# Editing a nanobody against an XRE family regulator

The binder covers a mostly helical surface on a DNA-binding XRE family transcriptional regulator from Bacillales. Hydrophobic side chains lie at the middle of this patch, with acidic residues on one side and basic residues on the other. The binder is a 113-residue nanobody, numbered sequentially along its chain rather than by an antibody scheme.

Target sequence, possibly one domain of the protein: MGLTLKQARQLAGLTQKEVAEVLGVHTHTYMKWERNPEEMSVGTAKQFSRIVKVEVNEIFFEDQSNLIRQNGGEQYVG

Starting nanobody: EVQLVESGGGVVQPGGSLRLSCVASRILSSDSIMAWYRQTPGNQRDWLATIFGDGIINYADSVKGRFTVSRDNAKNTVYLQMNSLRPEDTALYYCRDIVDGYWGQGTLVTVSS

The two are predicted to dock like this:
Amino acid sequence: MGLTLKQARQLAGLTQKEVAEVLGVHTHTYMKWERNPEEMSVGTAKQFSRIVKVEVNEIFFEDQSNLIRQNGGEQYVG
Amino acid sequence: EVQLVESGGGVVQPGGSLRLSCVASRILSSDSIMAWYRQTPGNQRDWLATIFGDGIINYADSVKGRFTVSRDNAKNTVYLQMNSLRPEDTALYYCRDIVDGYWGQGTLVTVSS
């Protein structure tokens, strides 16, 4: 289980305002991402991971707990 | 441990230009994230700009178009080029290592007619 955006920020010792500033976005935009991390673009997520010193794959950007989409047609596996 | 030393502050007239330097005691790498802030007496520090190791730069709206950040990793230095200076730009200017949380001591810029 990875870290949420909030957990990663708090471990880095940064406020929401500080992170928003460094990313070049308004504070309320960043606060929204902490609630809905999937709205963060890949480019922004990479910048964030550098700010907080946590690899992107250790930050949990979505938790769609077992998505119950039956993979009847579009596998996946191919 | 990182030490950051700002320099280049001084007194200039409105409309003038000034270039600040921030020298880091550690080699700046692609992982380094550096930022410029400024502070007037009695106020919190205001963020001005951030420069990432890969060259991405973000600016505060208040300085966009007038200030330019750059970095020279060979010299372990980040620059703030300030153009079209106005009296409201008078402040103590700081650089900051975002990742490690270090601040410099600041360099004073005074813009007065």

On the target, one helical stretch supplies E18, E21, V22 and L23, and another supplies Q47, R50 and I51, while G24 and K53 sit in loops. The nanobody meets them with all three CDRs and with framework residue W47, which rests on target E21.

Every structure here is computed, and every binding outcome is inferred from those structures, with nothing measured. Each mutant is built from and compared with the parent, the best design up to that point.

## I33V

I33V, in CDR1, gives a better predicted binder. Isoleucine lies against target R50 and I51, whereas valine, a methyl group smaller, touches only R50. The contacts do not explain the gain, though a compact side chain may let its neighbors settle more easily. V33 is carried forward.

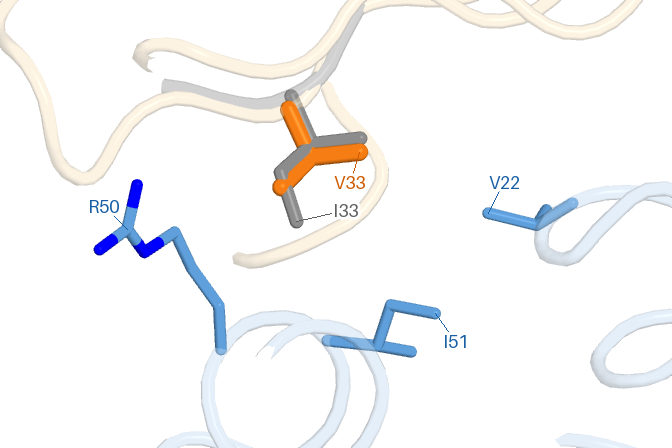
I33V near target V22, R50 and I51, with the old side chain in gray, the new one in orange and target residues in blue. Here and below, any dashes link polar atoms that lie close in one sampled model; the text follows the consensus of the predictions, so the two can differ.

## V33I and N58R

With V33I in CDR1 and N58R in CDR2, the mutant is far less likely to bind, by the model. It has no reliable docked position. In the parent, N58 hydrogen-bonds to the backbone of target V22 and L23 and lies against L23 and G24. The starting design docks with I33, so suspicion falls on arginine, which may be too long for this close approach.

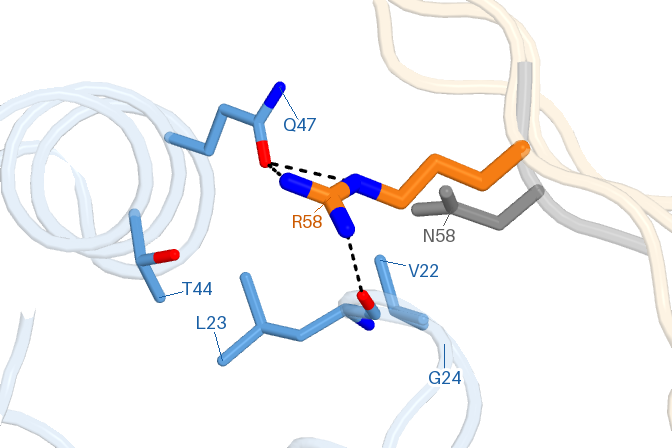
N58R with target V22, L23, G24, T44 and Q47.

## V33I and G53T

Pairing V33I with G53T in CDR2 makes a much poorer predicted binder. I33 regains target I51, but binder T50 loses its hydrogen bond to the target V22 backbone. Neither glycine nor threonine at 53 holds a steady contact. Threonine may distort CDR2, although the return to I33 probably shares the cost.

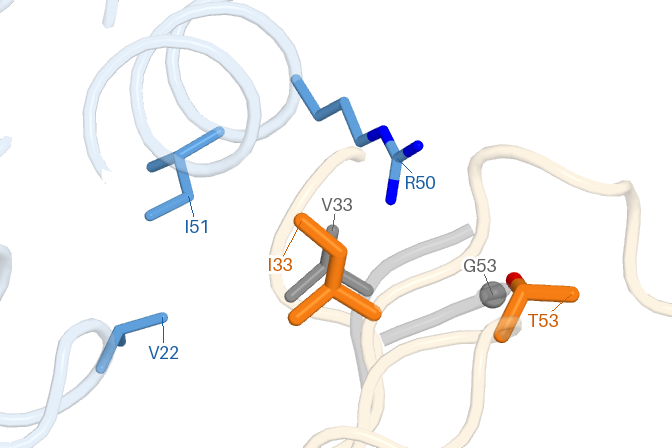
V33I and G53T with target V22, R50 and I51.

## N58F

N58F leaves the nanobody less likely to bind, by the model. Phenylalanine still covers target L23 and G24, but its ring cannot form asparagine's hydrogen bonds to the backbone. Binder D54 and I56 pick up contacts with target Q47, apparently without making up the loss.

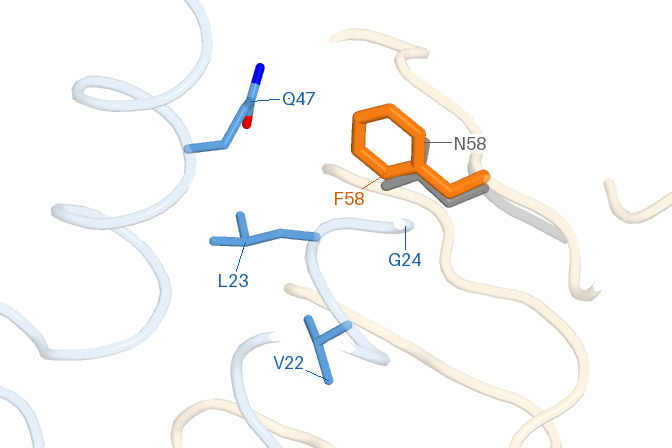
N58F with target V22, L23, G24 and Q47.

## G53S and V99I

G53S, combined with V99I in CDR3, yields a poorer predicted binder. Serine finds no lasting partner on the target, and isoleucine leans on target K53 just as valine does. The contacts offer no explanation, and the two effects cannot be separated.

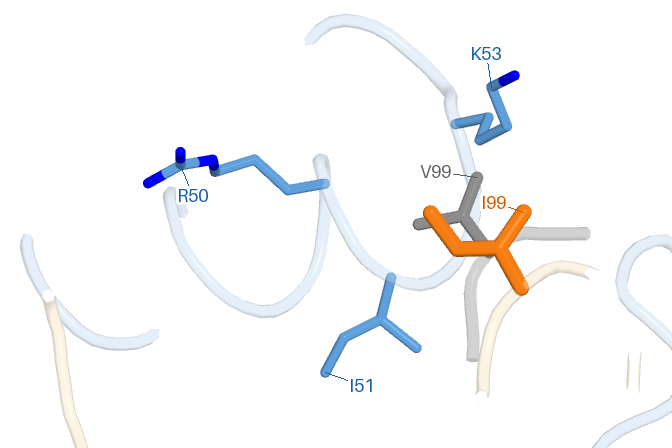
V99I with target R50, I51 and K53.

## F52R

The CDR2 edit F52R produces a far poorer predicted binder. The parent's ring sits on target Q47 and I51, while the mutant has no dependable placement. Arginine replaces a flat hydrophobic surface with a positive charge near target R50, which is plausibly a mismatch in both shape and charge.

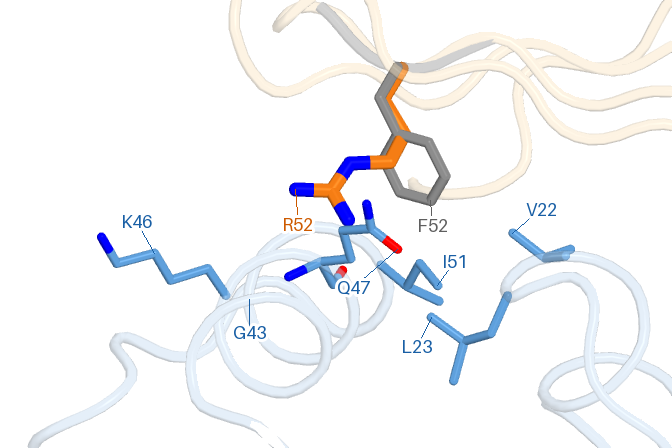
F52R laid onto the parent's pose, with target V22, L23, G43, K46, Q47 and I51.

## V33Q

By the model, V33Q is much less likely to bind. Glutamine still touches target R50, and binder I98 even gains a contact with target I51, so no lost contact accounts for the drop. With valine ahead of both isoleucine and glutamine, the position seems to favor a small nonpolar side chain.

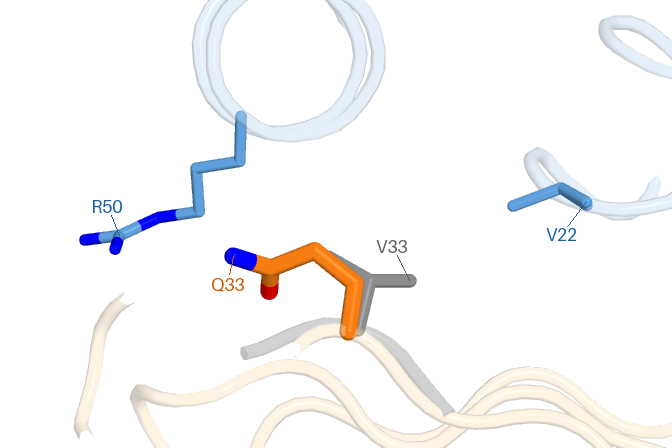
V33Q with target V22 and R50.

## I98L

I98L, in CDR3, makes a much poorer predicted binder. Isoleucine presses on target V22, but with leucine the complex has no well-defined arrangement. The two are equal in size and similarly hydrophobic, so the position of the branch probably matters, either for the fit against V22 or for the shape of the loop.

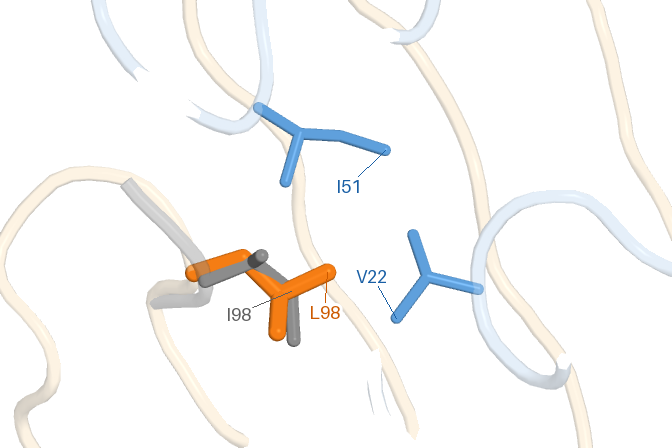
I98L laid onto the parent's pose, with target V22 and I51.

## F52W and D100N

The mutant carrying F52W and the CDR3 edit D100N is less likely to bind, by the model. Tryptophan keeps target Q47 and I51 and spreads onto V22, L23 and R50. Around it, binder V33 shifts from R50 to I51 and I98 reaches I51, while T50 and N58 lose their hydrogen bonds to the backbone of V22 and L23, respectively. Neutral N100 only grazes target K53, where aspartate forms a salt bridge. Either edit could be responsible.

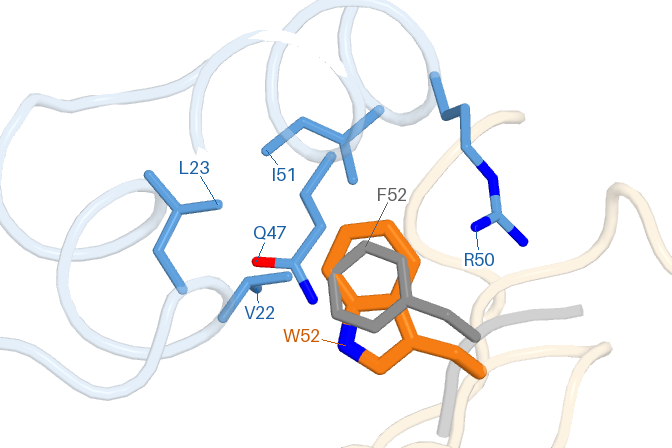
F52W with target V22, L23, Q47, R50 and I51.

## G53W

On its own, G53W gives a poorer predicted binder. Even this large side chain makes no stable contact with the target. Threonine, serine and tryptophan all appear in poorer mutants, which suggests that CDR2 benefits from glycine's backbone freedom or small size, though only tryptophan is tested alone.

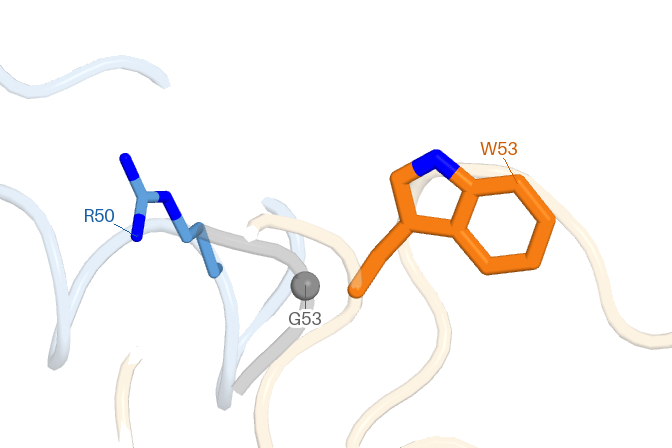
G53W with target R50.

## D31E and T50W

D31E in CDR1 together with T50W in CDR2 is far less likely to bind, by the model. No convincing complex emerges. In the parent, D31 merely brushes target R50, whereas T50 touches V22 and hydrogen-bonds to its backbone. A bulky indole at that close contact looks more disruptive than a longer acid at the edge, but this pair cannot prove it.

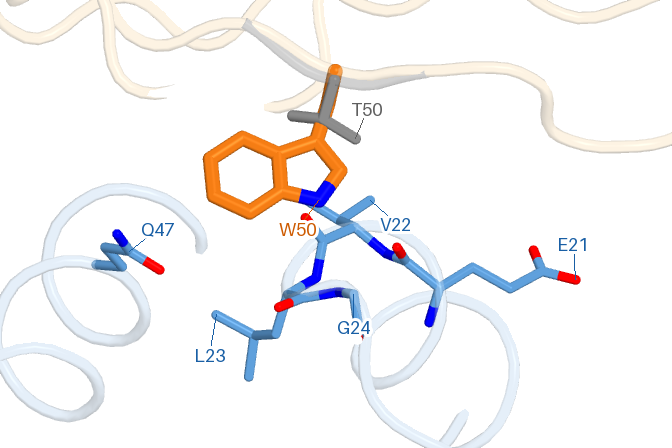
T50W laid onto the parent's pose, with target E21, V22, L23, G24 and Q47.

## I56R and I98E

I56R in CDR2 and I98E in CDR3 add up to a far poorer predicted binder. Its position on the target is uncertain. The parent's I56 has only a glancing contact with target Q47, while I98 lies on hydrophobic V22. Glutamate there would be costly to shield from water and would approach the target's acidic side, although arginine may also contribute.

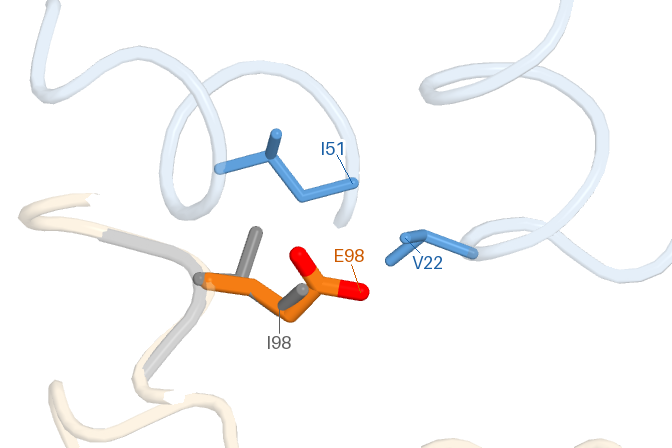
I98E laid onto the parent's pose, with target V22 and I51.

## F52H

F52H is much less likely to bind, by the model. Histidine keeps target Q47 and hydrogen-bonds to the V22 backbone, but gives up I51. Binder T50 loses its own bond to V22, and N58 lets go of L23. The smaller polar ring seems to trade away hydrophobic cover while unsettling its neighbors.

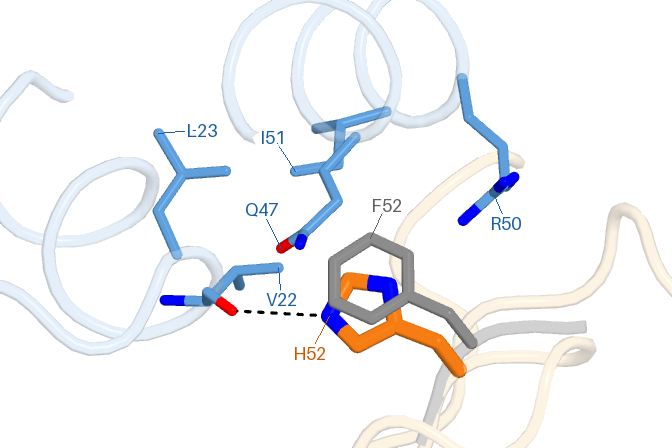
F52H with target V22, L23, Q47, R50 and I51.

## F52N

A much poorer predicted binder results from F52N. The packing on target Q47 and I51 gives way to no trustworthy pose at all. Together with arginine and histidine, asparagine points to a need for a sizeable hydrophobic face here.

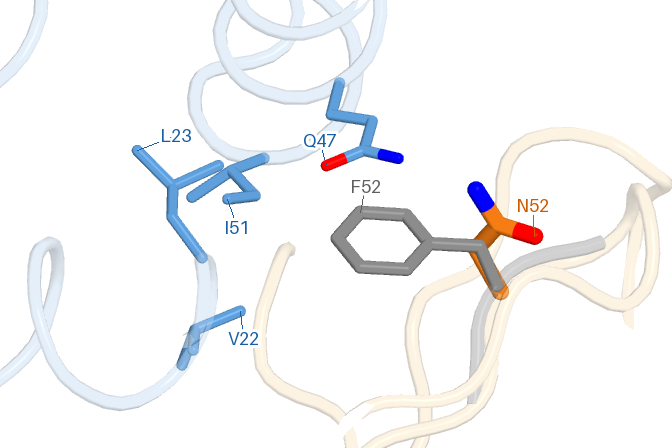
F52N laid onto the parent's pose, with target V22, L23, Q47 and I51.

## D31E and T50N

With D31E and T50N, the nanobody is more likely to bind, by the model. E31 only brushes target R50, as aspartate does, and N50 keeps threonine's packing and backbone hydrogen bond at V22. The changes are nearby: binder F52 now reaches V22, while V33 leaves R50 and N58 leaves L23. The interface may be settling around V22, but neither edit can take the credit alone. E31 is evidently tolerated, which points to tryptophan as the trouble in the earlier pair. Both edits enter the parent.

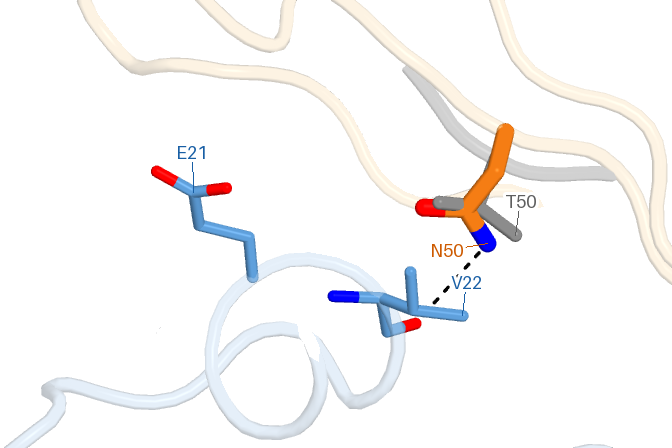
T50N with target E21 and V22.

## S30D

S30D, in CDR1, is about as likely to bind as the parent, by the model. Neither serine nor aspartate has a steady target contact, so the added charge presumably finds nothing to act on. The parent keeps S30.

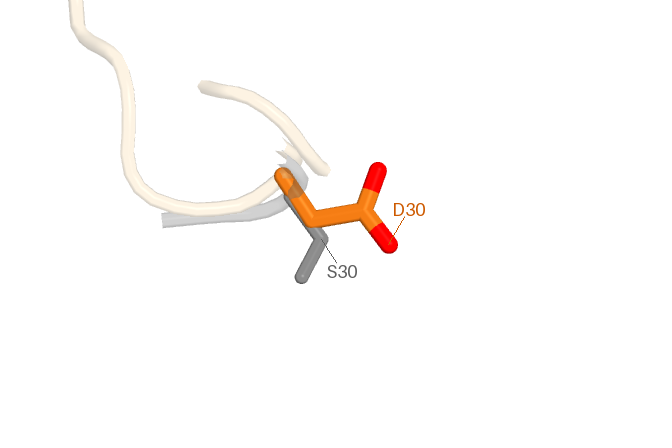
S30D, with no target residue close enough to be drawn.

## V99T

V99T makes a better predicted binder. Threonine has nearly valine's shape and stays against target K53, while adding a hydrogen bond to the backbone of target R50. Binder V33 also comes into contact with R50 and I51. The hydroxyl probably supplies an anchor that neither valine nor isoleucine can offer. T99 is carried forward.

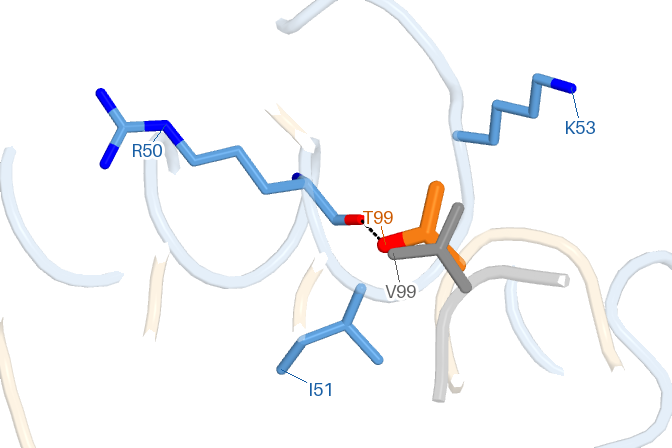
V99T with target R50, I51 and K53.

## N50W and D54Y

Combining N50W and D54Y, both in CDR2, leaves the mutant far less likely to bind, by the model. It settles into no reliable pose. The edits remove N50's hydrogen bond to the target V22 backbone and D54's salt bridge with target R50. Both mutants with tryptophan at 50 lose their pose, suggesting crowding, but the cost of tyrosine remains unknown.

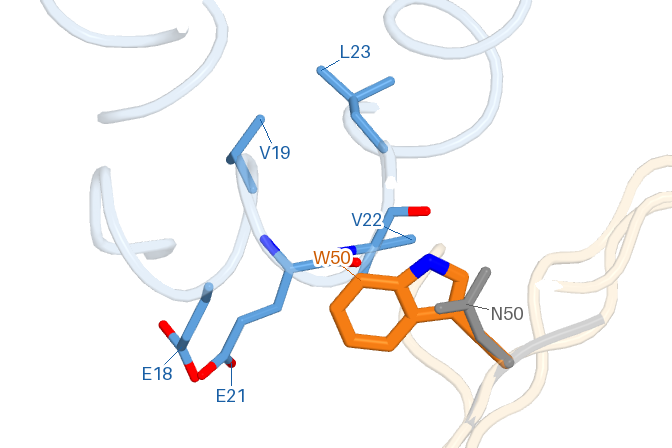
N50W laid onto the parent's pose, with target E18, V19, E21, V22 and L23.

## I56M and R96H

I56M, with R96H in CDR3, is a poorer predicted binder. Methionine skims target Q47 much as isoleucine does. Histidine, shorter than arginine and mostly neutral, loses the salt bridge to target E18 and finds no other steady partner. That loss is the likelier cause, though it is not isolated, and a new contact between binder E31 and target R50 does not appear to offset it.

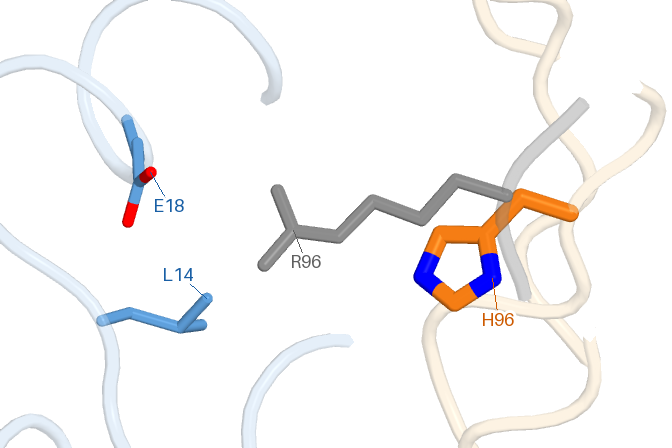
R96H with target L14 and E18.

## What this target wants from a binder

The best design carries D31E, I33V, T50N and V99T. By the model, it is far more likely to bind than the starting nanobody.

Final sequence: EVQLVESGGGVVQPGGSLRLSCVASRILSSESVMAWYRQTPGNQRDWLANIFGDGIINYADSVKGRFTVSRDNAKNTVYLQMNSLRPEDTALYYCRDITDGYWGQGTLVTVSS

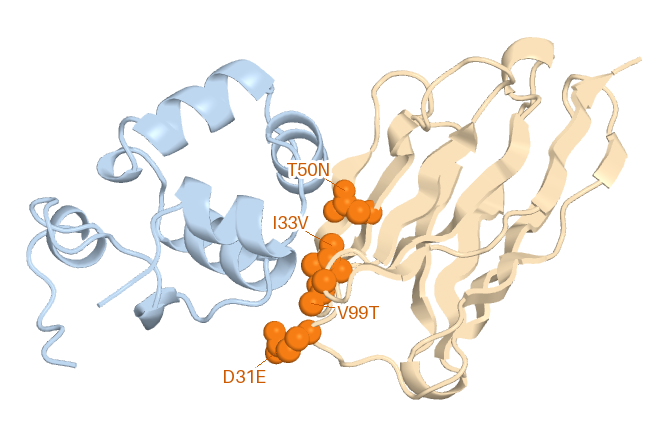
The whole final complex, with the target in pale blue, the binder in pale orange and the side chains that differ from the start as orange spheres.

The predictions favor closely fitted hydrophobic side chains over target V22 and I51. On the binder, that means phenylalanine at 52, isoleucine at 98 and a small valine at 33, with framework W47 resting on target E21 alongside.

Around that center, they favor short polar side chains that reach the target's backbone: N50 and N58 at V22, and T99 at R50. Opposite charges complete the rim, with binder R96 on target E18, D54 on R50 and D100 on K53. These salt bridges are only ever removed alongside another edit, so their separate worth is uncertain.

The predictions disfavor polar or charged replacements for F52, glutamine at 33, leucine at 98, and bulky side chains at 50 or 58. Glycine looks best left at binder position 53, even though it has no steady contact with the target.